Editing a minibinder against a phage tail assembly protein

The target is a phage tail assembly protein from Paenibacillaceae, or possibly one domain of it.

Target sequence: MENYTLLRPIDFEGERVTEISYDLESLNGGDMLAIERQFLNTSNGNQYIMVKETTKEFQVYVLAKAAGKPVEFFFALKAQDFSQLTMRVNNFFIEAELATMAQAEQQS

Starting binder sequence: SEEEFRKVLRRFKRFAEEAEEEYREKGKASPERVEEMEEEYYEIIAEFLELRARNPGEVNAEIVELFKEYYRRAARTIERFLRQ

In silico complex, binder last:
Amino acid sequence: MENYTLLRPIDFEGERVTEISYDLESLNGGDMLAIERQFLNTSNGNQYIMVKETTKEFQVYVLAKAAGKPVEFFFALKAQDFSQLTMRVNNFFIEAELATMAQAEQQS
Amino acid sequence: SEEEFRKVLRRFKRFAEEAEEEYREKGKASPERVEEMEEEYYEIIAEFLELRARNPGEVNAEIVELFKEYYRRAARTIERFLRQ
Repeated sequence: MENYTLLRPIDFEGERVTEISYDLESLNGGDMLAIERQFLNTSNGNQYIMVKETTKEFQVYVLAKAAGKPVEFFFALKAQDFSQLTMRVNNFFIEAELATMAQAEQQS
Repeated sequence: SEEEFRKVLRRFKRFAEEAEEEYREKGKASPERVEEMEEEYYEIIAEFLELRARNPGEVNAEIVELFKEYYRRAARTIERFLRQ
């Protein structure tokens, strides 16, 4: 469980928001399939993107699932907070990829 | 080829070093400038991952450690700019 304190608090659906709790580690295969389907359905061009994890659109869908919040919540964030949170998602996938590379080396 | 990976790593090293130098000299950057840095950061990562997908057996321990170093240095620096 991760917690992020907003640099620029917002009001969303009548409540003042100063922080966001999310859990990227809790996402399972079903969650990832749903996220991928959402990403592909948003635009026809998305099916041609080889590394979707580096796109802000995919990262927002991941955040929404991990926080249990609608994507509209993240669209309402101020730019600095939006960029910070989406970069954390990218880094989460990169750290996972690095672990995979290290394991493949040990087995070969 | 391994040369393709090293070319991307040299680009990432230069990017990370230039970002660190800019932060050291200026301590801040315009939102437009930070967006440019993010775009290049993501572009380099995407290029590396695409190369890995096409050449999975050519990634050795040294390439992994260099990518890890440059990725983390660049990420840390961009996060500092974002907090300003």

All structures, and all judgments of whether an edit strengthens, weakens or preserves binding, are computed rather than measured.

1. Ala53Arg, made in the starting binder, is predicted to be helpful. The alanine, on helix 2, only grazes the target's Met50. Arginine reaches far enough to hydrogen-bond to that residue's backbone and form salt bridges with target Glu53 and Glu97. A long, positive side chain appears to suit this acidic spot, although binder Glu79 loses its hydrogen bond to target Asn91. This mutant becomes the template, the design on which further edits are made.

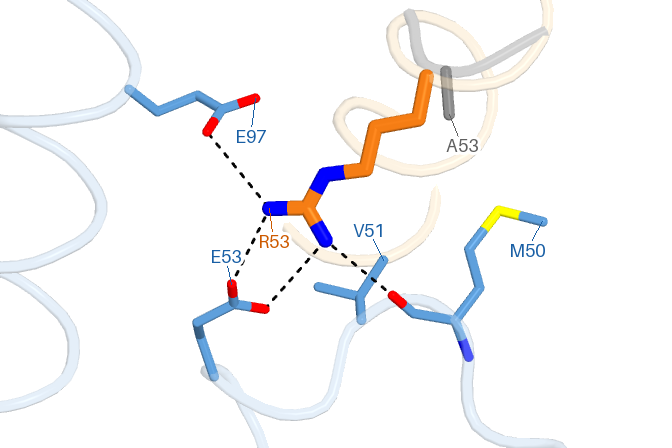
Ala53Arg is shown with the old side chain in gray, the new one in orange, and target Met50, Val51, Glu53 and Glu97 in blue. Each close-up shows one of several predicted models, with close polar atoms joined by dashes; the text follows the consensus of the predictions, so the two can differ.

2. Together, Ala46Ser, Tyr71Phe and Glu79Met are predicted to be helpful. Ser46 hydrogen-bonds to target Thr54. On helix 3, Phe71 gives up the tyrosine's hydrogen bonds but lies against target Asn91, Ile94, Glu95 and Leu98. Met79 settles onto target Gln84 and Met87, where glutamate made little contact. Any of these could explain the gain, and all three join the template.

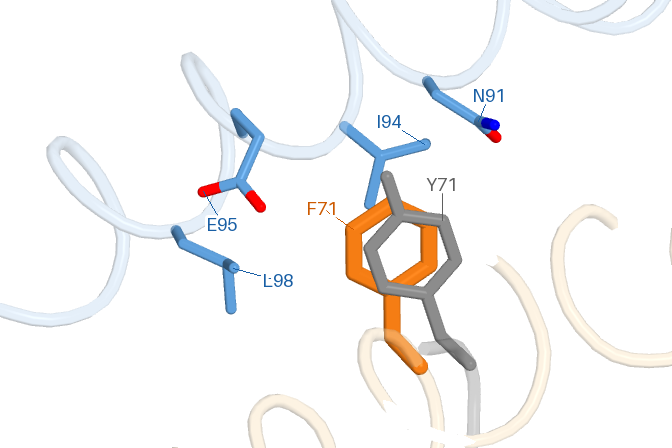
Tyr71Phe is shown with target Asn91, Ile94, Glu95 and Leu98.

3. The combination of Leu49Val, Phe67Trp and Arg83Leu is predicted to be very harmful. Val49 still meets target Val51 and Glu97, Trp67 keeps target Leu98 but loses Ile94, and binder position 83 stays peripheral. A shorter side chain and a bulkier ring may fit this surface poorly, though the modest contact changes do not fully explain so large a drop.

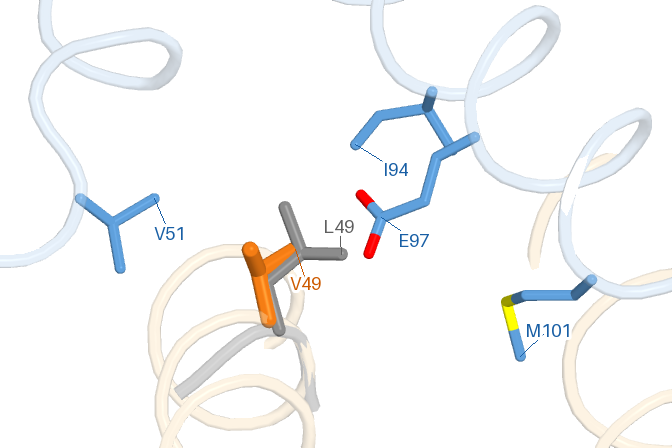
Leu49Val appears beside target Val51, Ile94, Glu97 and Met101.

4. On its own, Tyr41Asn is predicted to be severely harmful. The tyrosine, on helix 2, rests on target Met87 and hydrogen-bonds to Asn91, whereas asparagine scarcely reaches Met87. Binder Tyr42 and Leu82 also lose hold of that methionine, which suggests that the large ring supports the packing around it.

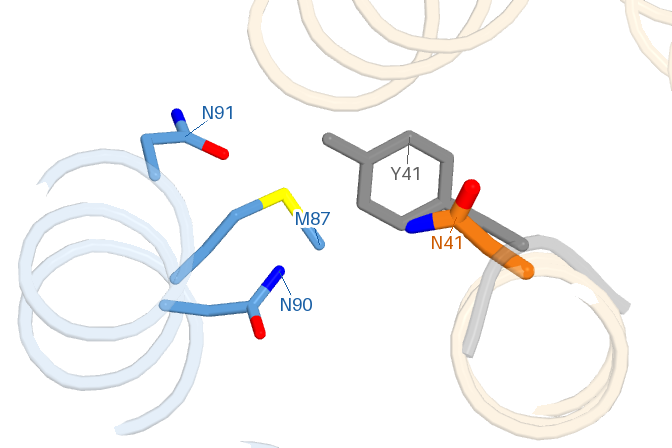
Tyr41Asn is drawn with target Met87, Asn90 and Asn91.

5. Pairing Glu38Phe with Arg53Glu is predicted to be very harmful. The mutant cannot be placed reliably on the target, so its contacts are unknown. In the template, Glu38 touches target Met87 and Arg53 pairs with target Glu53 and Glu97. Repulsion after the charge reversal is a plausible cause, but the phenylalanine may contribute.

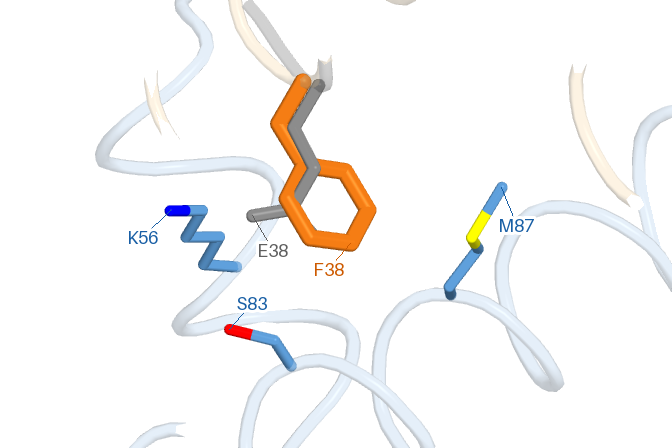
Glu38Phe is shown with target Lys56, Ser83 and Met87.

6. Glu38Tyr, Val59Met and Arg83Asn are predicted to be strongly harmful as a set. Each adds contacts: Tyr38 with target Lys56, Ser83 and Thr86, the loop residue Met59 with target Met101, and Asn83 with target Gln84. However, binder Tyr42 loses target Lys56 and Met87. The new tyrosine may displace a more valuable neighbor, so extra contacts need not mean a better design.

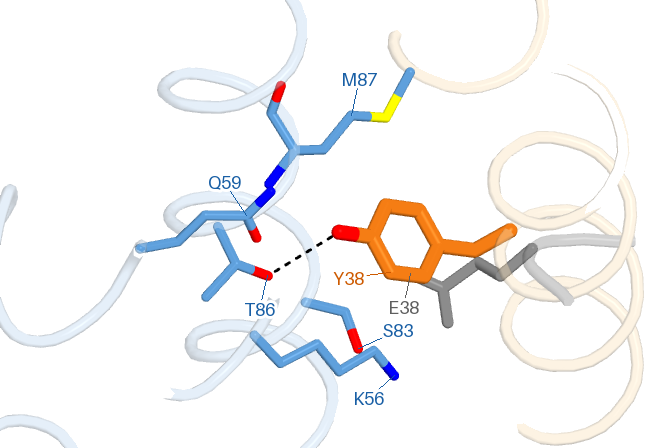
Glu38Tyr appears with target Lys56, Gln59, Ser83, Thr86 and Met87.

7. The mutant carrying Phe67Tyr, Arg72Asp and Leu82Met is predicted to be harmless, with no clear gain. Tyr67 adds target Met101, while Asp72 gives up the salt bridge to target Glu95 and Met82 loses target Gln84. These helix 3 changes may cancel, or each may matter little. The template stays as it is.

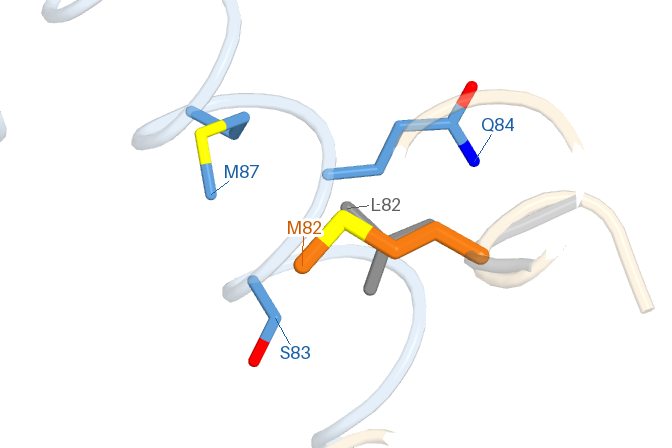
Leu82Met is drawn beside target Ser83, Gln84 and Met87.

8. Ala61Asn is predicted to be neutral. Either residue touches target Glu105 at the edge of the interface, and the mutant adds a hydrogen bond to it through the binder's backbone. Such a bond may be worth little in competition with water, and the edit is not kept.

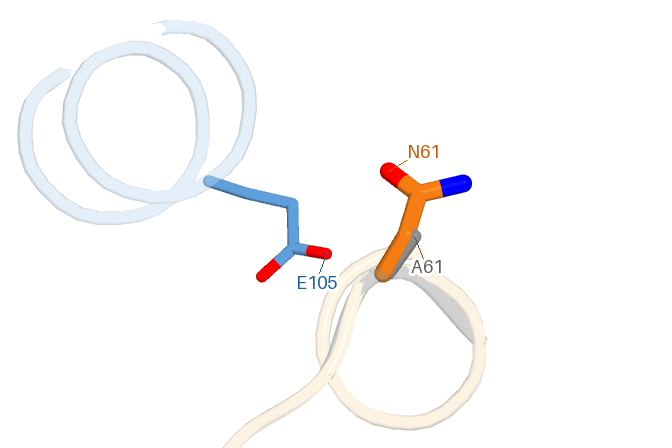
Ala61Asn is shown with target Glu105.

9. Combining Ile45Val, Phe48Tyr and Arg83Asn is predicted to be very harmful. Val45 still touches target Ile94 with a smaller side chain, but Tyr48 loses the phenylalanine's steady contact with target Met101. Asn83 hydrogen-bonds to target Gln84. Poorer hydrophobic packing along helix 2 is a likely cause, though no edit is isolated.

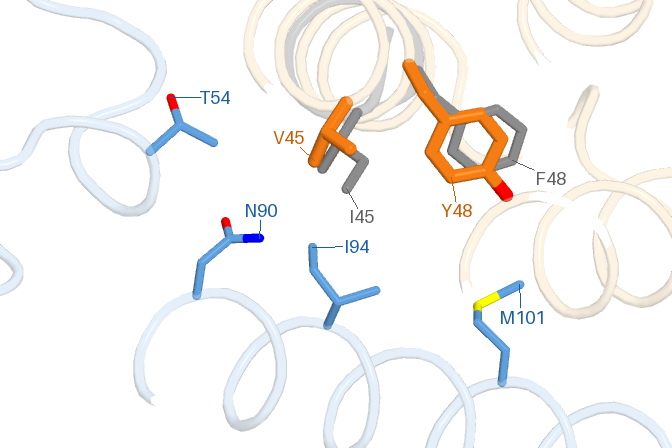
Ile45Val and Phe48Tyr appear with target Thr54, Asn90, Ile94 and Met101.

10. Arg83Ser is predicted to be harmless. The arginine, near the binder's C-terminus, only brushes target Leu7 and Gln84, and serine hydrogen-bonds to the latter. As at binder position 61, a new bond on the rim seems to add little, and the template is unchanged.

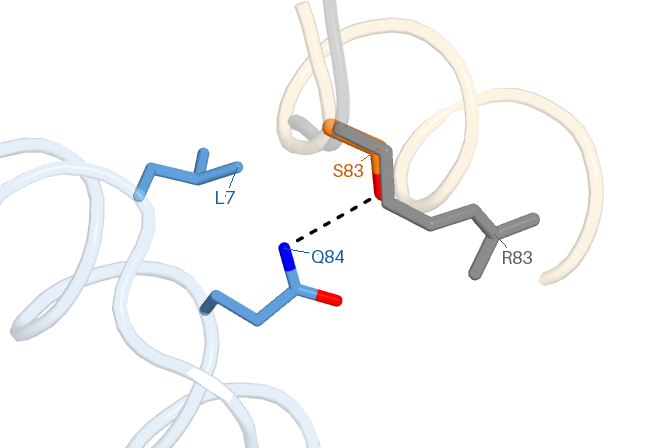
Arg83Ser is drawn with target Leu7 and Gln84.

11. Made together, Arg52Lys, Phe67Leu and Phe71Tyr are predicted to be severely harmful. Lys52 preserves the salt bridge to target Glu97, and Tyr71 regains a hydrogen bond to target Glu95. Leu67, however, loses target Ile94, and binder Tyr42 and Leu82 come away from target Met87. The lost packing may outweigh the restored bond.

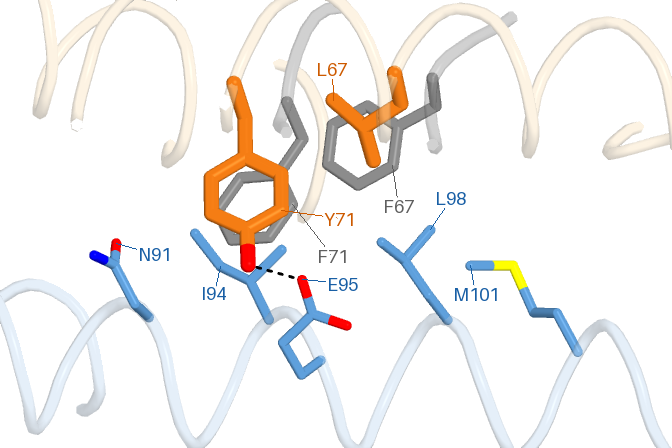
Phe71Tyr and Phe67Leu are shown with target Asn91, Ile94, Glu95, Leu98 and Met101.

12. The set of Glu38Asp, Tyr42Ile and Met79Ser is predicted to be very harmful. Asp38 gains a salt bridge to target Lys56, but Ile42 no longer reaches that lysine. All three original side chains lie against target Met87 and none of their smaller replacements does so firmly, which probably leaves it poorly covered.

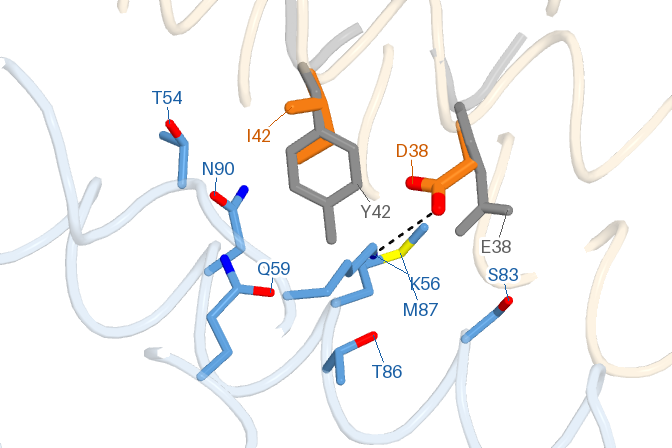
Tyr42Ile and Glu38Asp appear with target residues including Thr54, Lys56, Met87 and Asn90.

13. Val64Ile is predicted to be neutral. The slightly larger side chain on helix 3 keeps target Met101 and also reaches Glu105. There seems to be room for either branched residue, and the template retains valine.

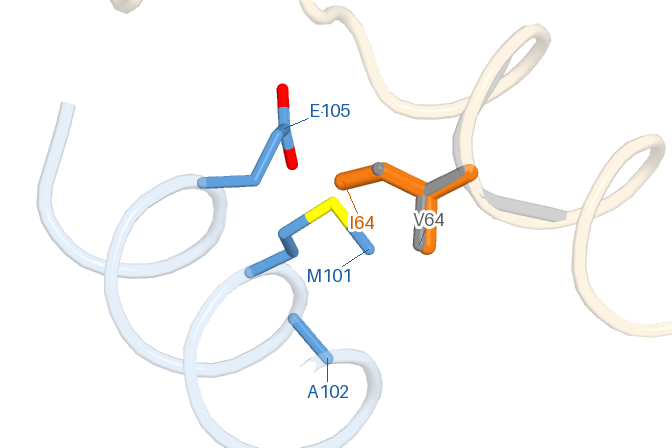
Val64Ile is drawn beside target Met101, Ala102 and Glu105.

14. Phe71Leu with Ala75Gln is predicted to be harmful. The phenylalanine spans target Asn91, Ile94, Glu95 and Leu98, of which leucine keeps only Ile94. Gln75 touches target Met87 and hydrogen-bonds to Asn91, while binder Tyr41 loses its own bond to that asparagine. Either the missing ring or competition for the asparagine could be responsible.

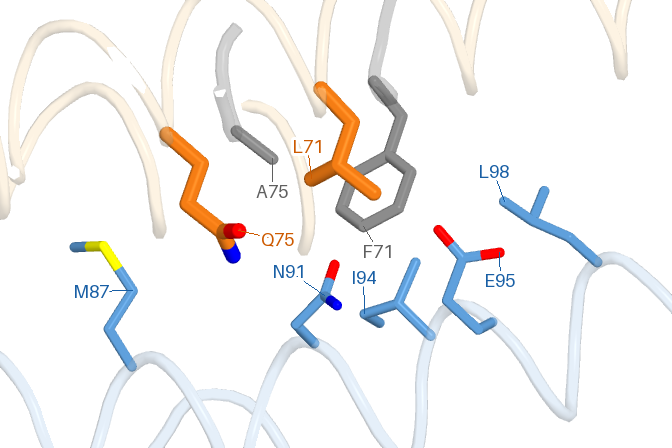
Phe71Leu and Ala75Gln are shown with target Met87, Asn91, Ile94, Glu95 and Leu98.

15. Jointly, Tyr42Asp, Arg53Ala and Phe71Leu are predicted to be very harmful. No dependable model of the complex emerges. The edits remove two well-connected rings and the arginine that bridges target Glu53 and Glu97, so several anchors are probably lost at once.

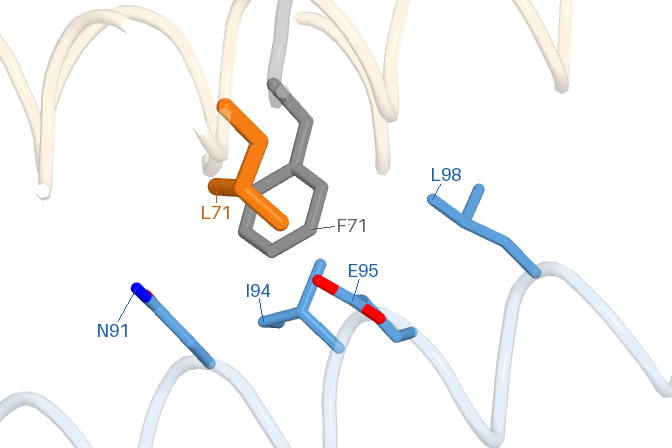
Phe71Leu appears with target Asn91, Ile94, Glu95 and Leu98.

16. The pair Tyr42Met and Ser46Gln is predicted to be strongly harmful. Met42 keeps target Thr54, Met87 and Asn90, but loses both the packing and the hydrogen bond with Lys56. Gln46 still bonds to target Thr54 and now also leans on it. The lost lysine contact may matter, as may the added bulk at binder position 46.

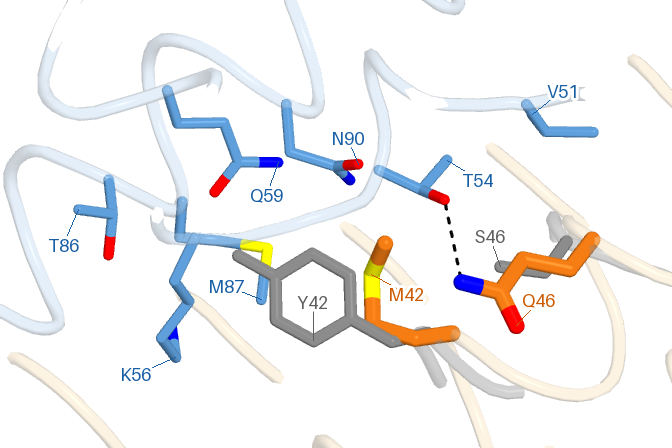
Tyr42Met and Ser46Gln are drawn with target residues including Thr54, Lys56, Met87 and Asn90.

17. By itself, Tyr42Ile is predicted to be harmful. Isoleucine holds on to target Met87 but loses Thr54, Lys56 and Asn90. The tyrosine's ring and hydroxyl appear to span the gap between a target loop and helix in a way that a short, branched side chain cannot.

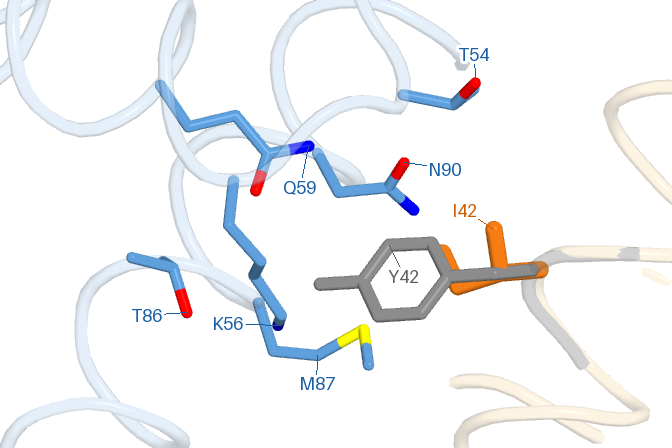
Tyr42Ile is shown with target Thr54, Lys56, Gln59, Thr86, Met87 and Asn90.

18. Arg52Ala with Ala75Ser is predicted to be helpful. Ala52 gives up the salt bridge to target Glu97 and most of the contact with Met101. Ser75 gains a hydrogen bond to target Asn91 and, unlike the earlier glutamine, coexists with the bond from binder Tyr41. That may explain the gain, although the contacts do not show whether removing the arginine also helps. Both edits enter the template.

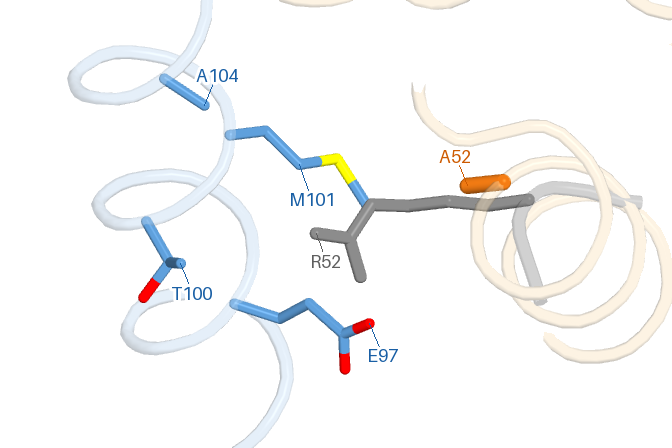
Arg52Ala appears beside target Glu97, Thr100, Met101 and Ala104.

19. In combination, Phe15Leu, Ile45Leu and Glu50Ala are predicted to be harmful. Leu45 keeps target Thr54 and Ile94, but Ala50 hardly reaches target Met50. Polar contacts form elsewhere, while binder Ser75 loses its bond to target Asn91 and binder Tyr42 leaves target Met87. Position 15, on the binder's helix 1, has no lasting target contact, so any effect there is presumably indirect. The edits are not kept.

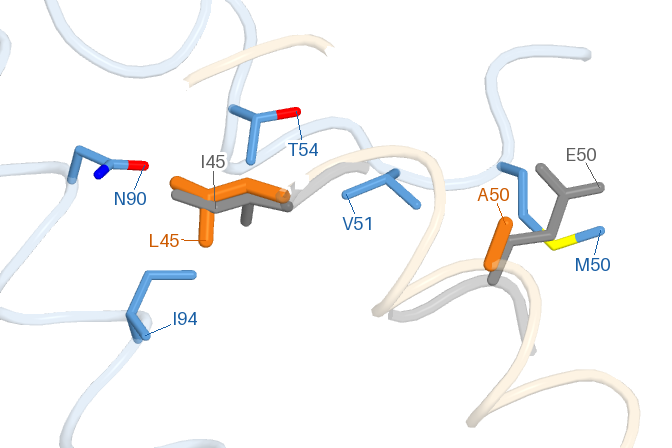
Ile45Leu and Glu50Ala are drawn with target Met50, Val51, Thr54, Asn90 and Ile94.

The best design is mutant 18, which carries Ala46Ser, Arg52Ala, Ala53Arg, Tyr71Phe, Ala75Ser and Glu79Met. It is predicted to bind far better than the starting design, and its interface is modelled with confidence.

Final binder sequence: SEEEFRKVLRRFKRFAEEAEEEYREKGKASPERVEEMEEEYYEIISEFLELARRNPGEVNAEIVELFKEYFRRASRTIMRFLRQ

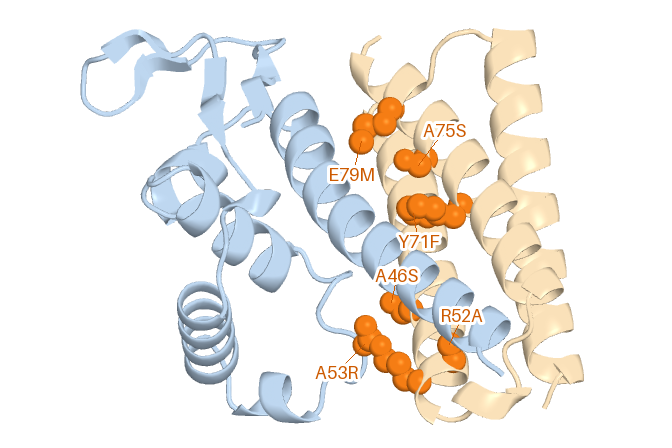
The whole final complex is shown with the target in pale blue, the binder in pale orange, and side chains that differ from the start as orange spheres.

Against this target, the predictions favor a binder whose helices 2 and 3 cover the hydrophobic stripe of target Met87, Ile94, Leu98 and Met101, with well-placed polar groups alongside. Single edits give the firmest evidence: tyrosine at binder position 41 for target Met87 and Asn91, tyrosine at 42 to reach from target Thr54 and Lys56 to Met87 and Asn90, and arginine at 53 for target Glu53 and Glu97.

Grouped edits give less certain support to the binder's aromatic Phe48 and Phe71, its nonpolar Ile45, Leu49 and Met79, and phenylalanine or tyrosine at 67. They also favor small hydroxyl side chains at 46 and 75, which bond to target Thr54 and Asn91 respectively. Binder positions 61, 64 and 83 tolerate the single edits tried, and the salt bridges from 52 and 72 appear dispensable.

The predictions argue against replacing the binder's rings at 41, 42 and probably 71 with smaller side chains. More tentatively, they disfavor an acid at 53, a bulky ring at 38, and new contacts that come at the expense of those made by binder Tyr41 and Tyr42.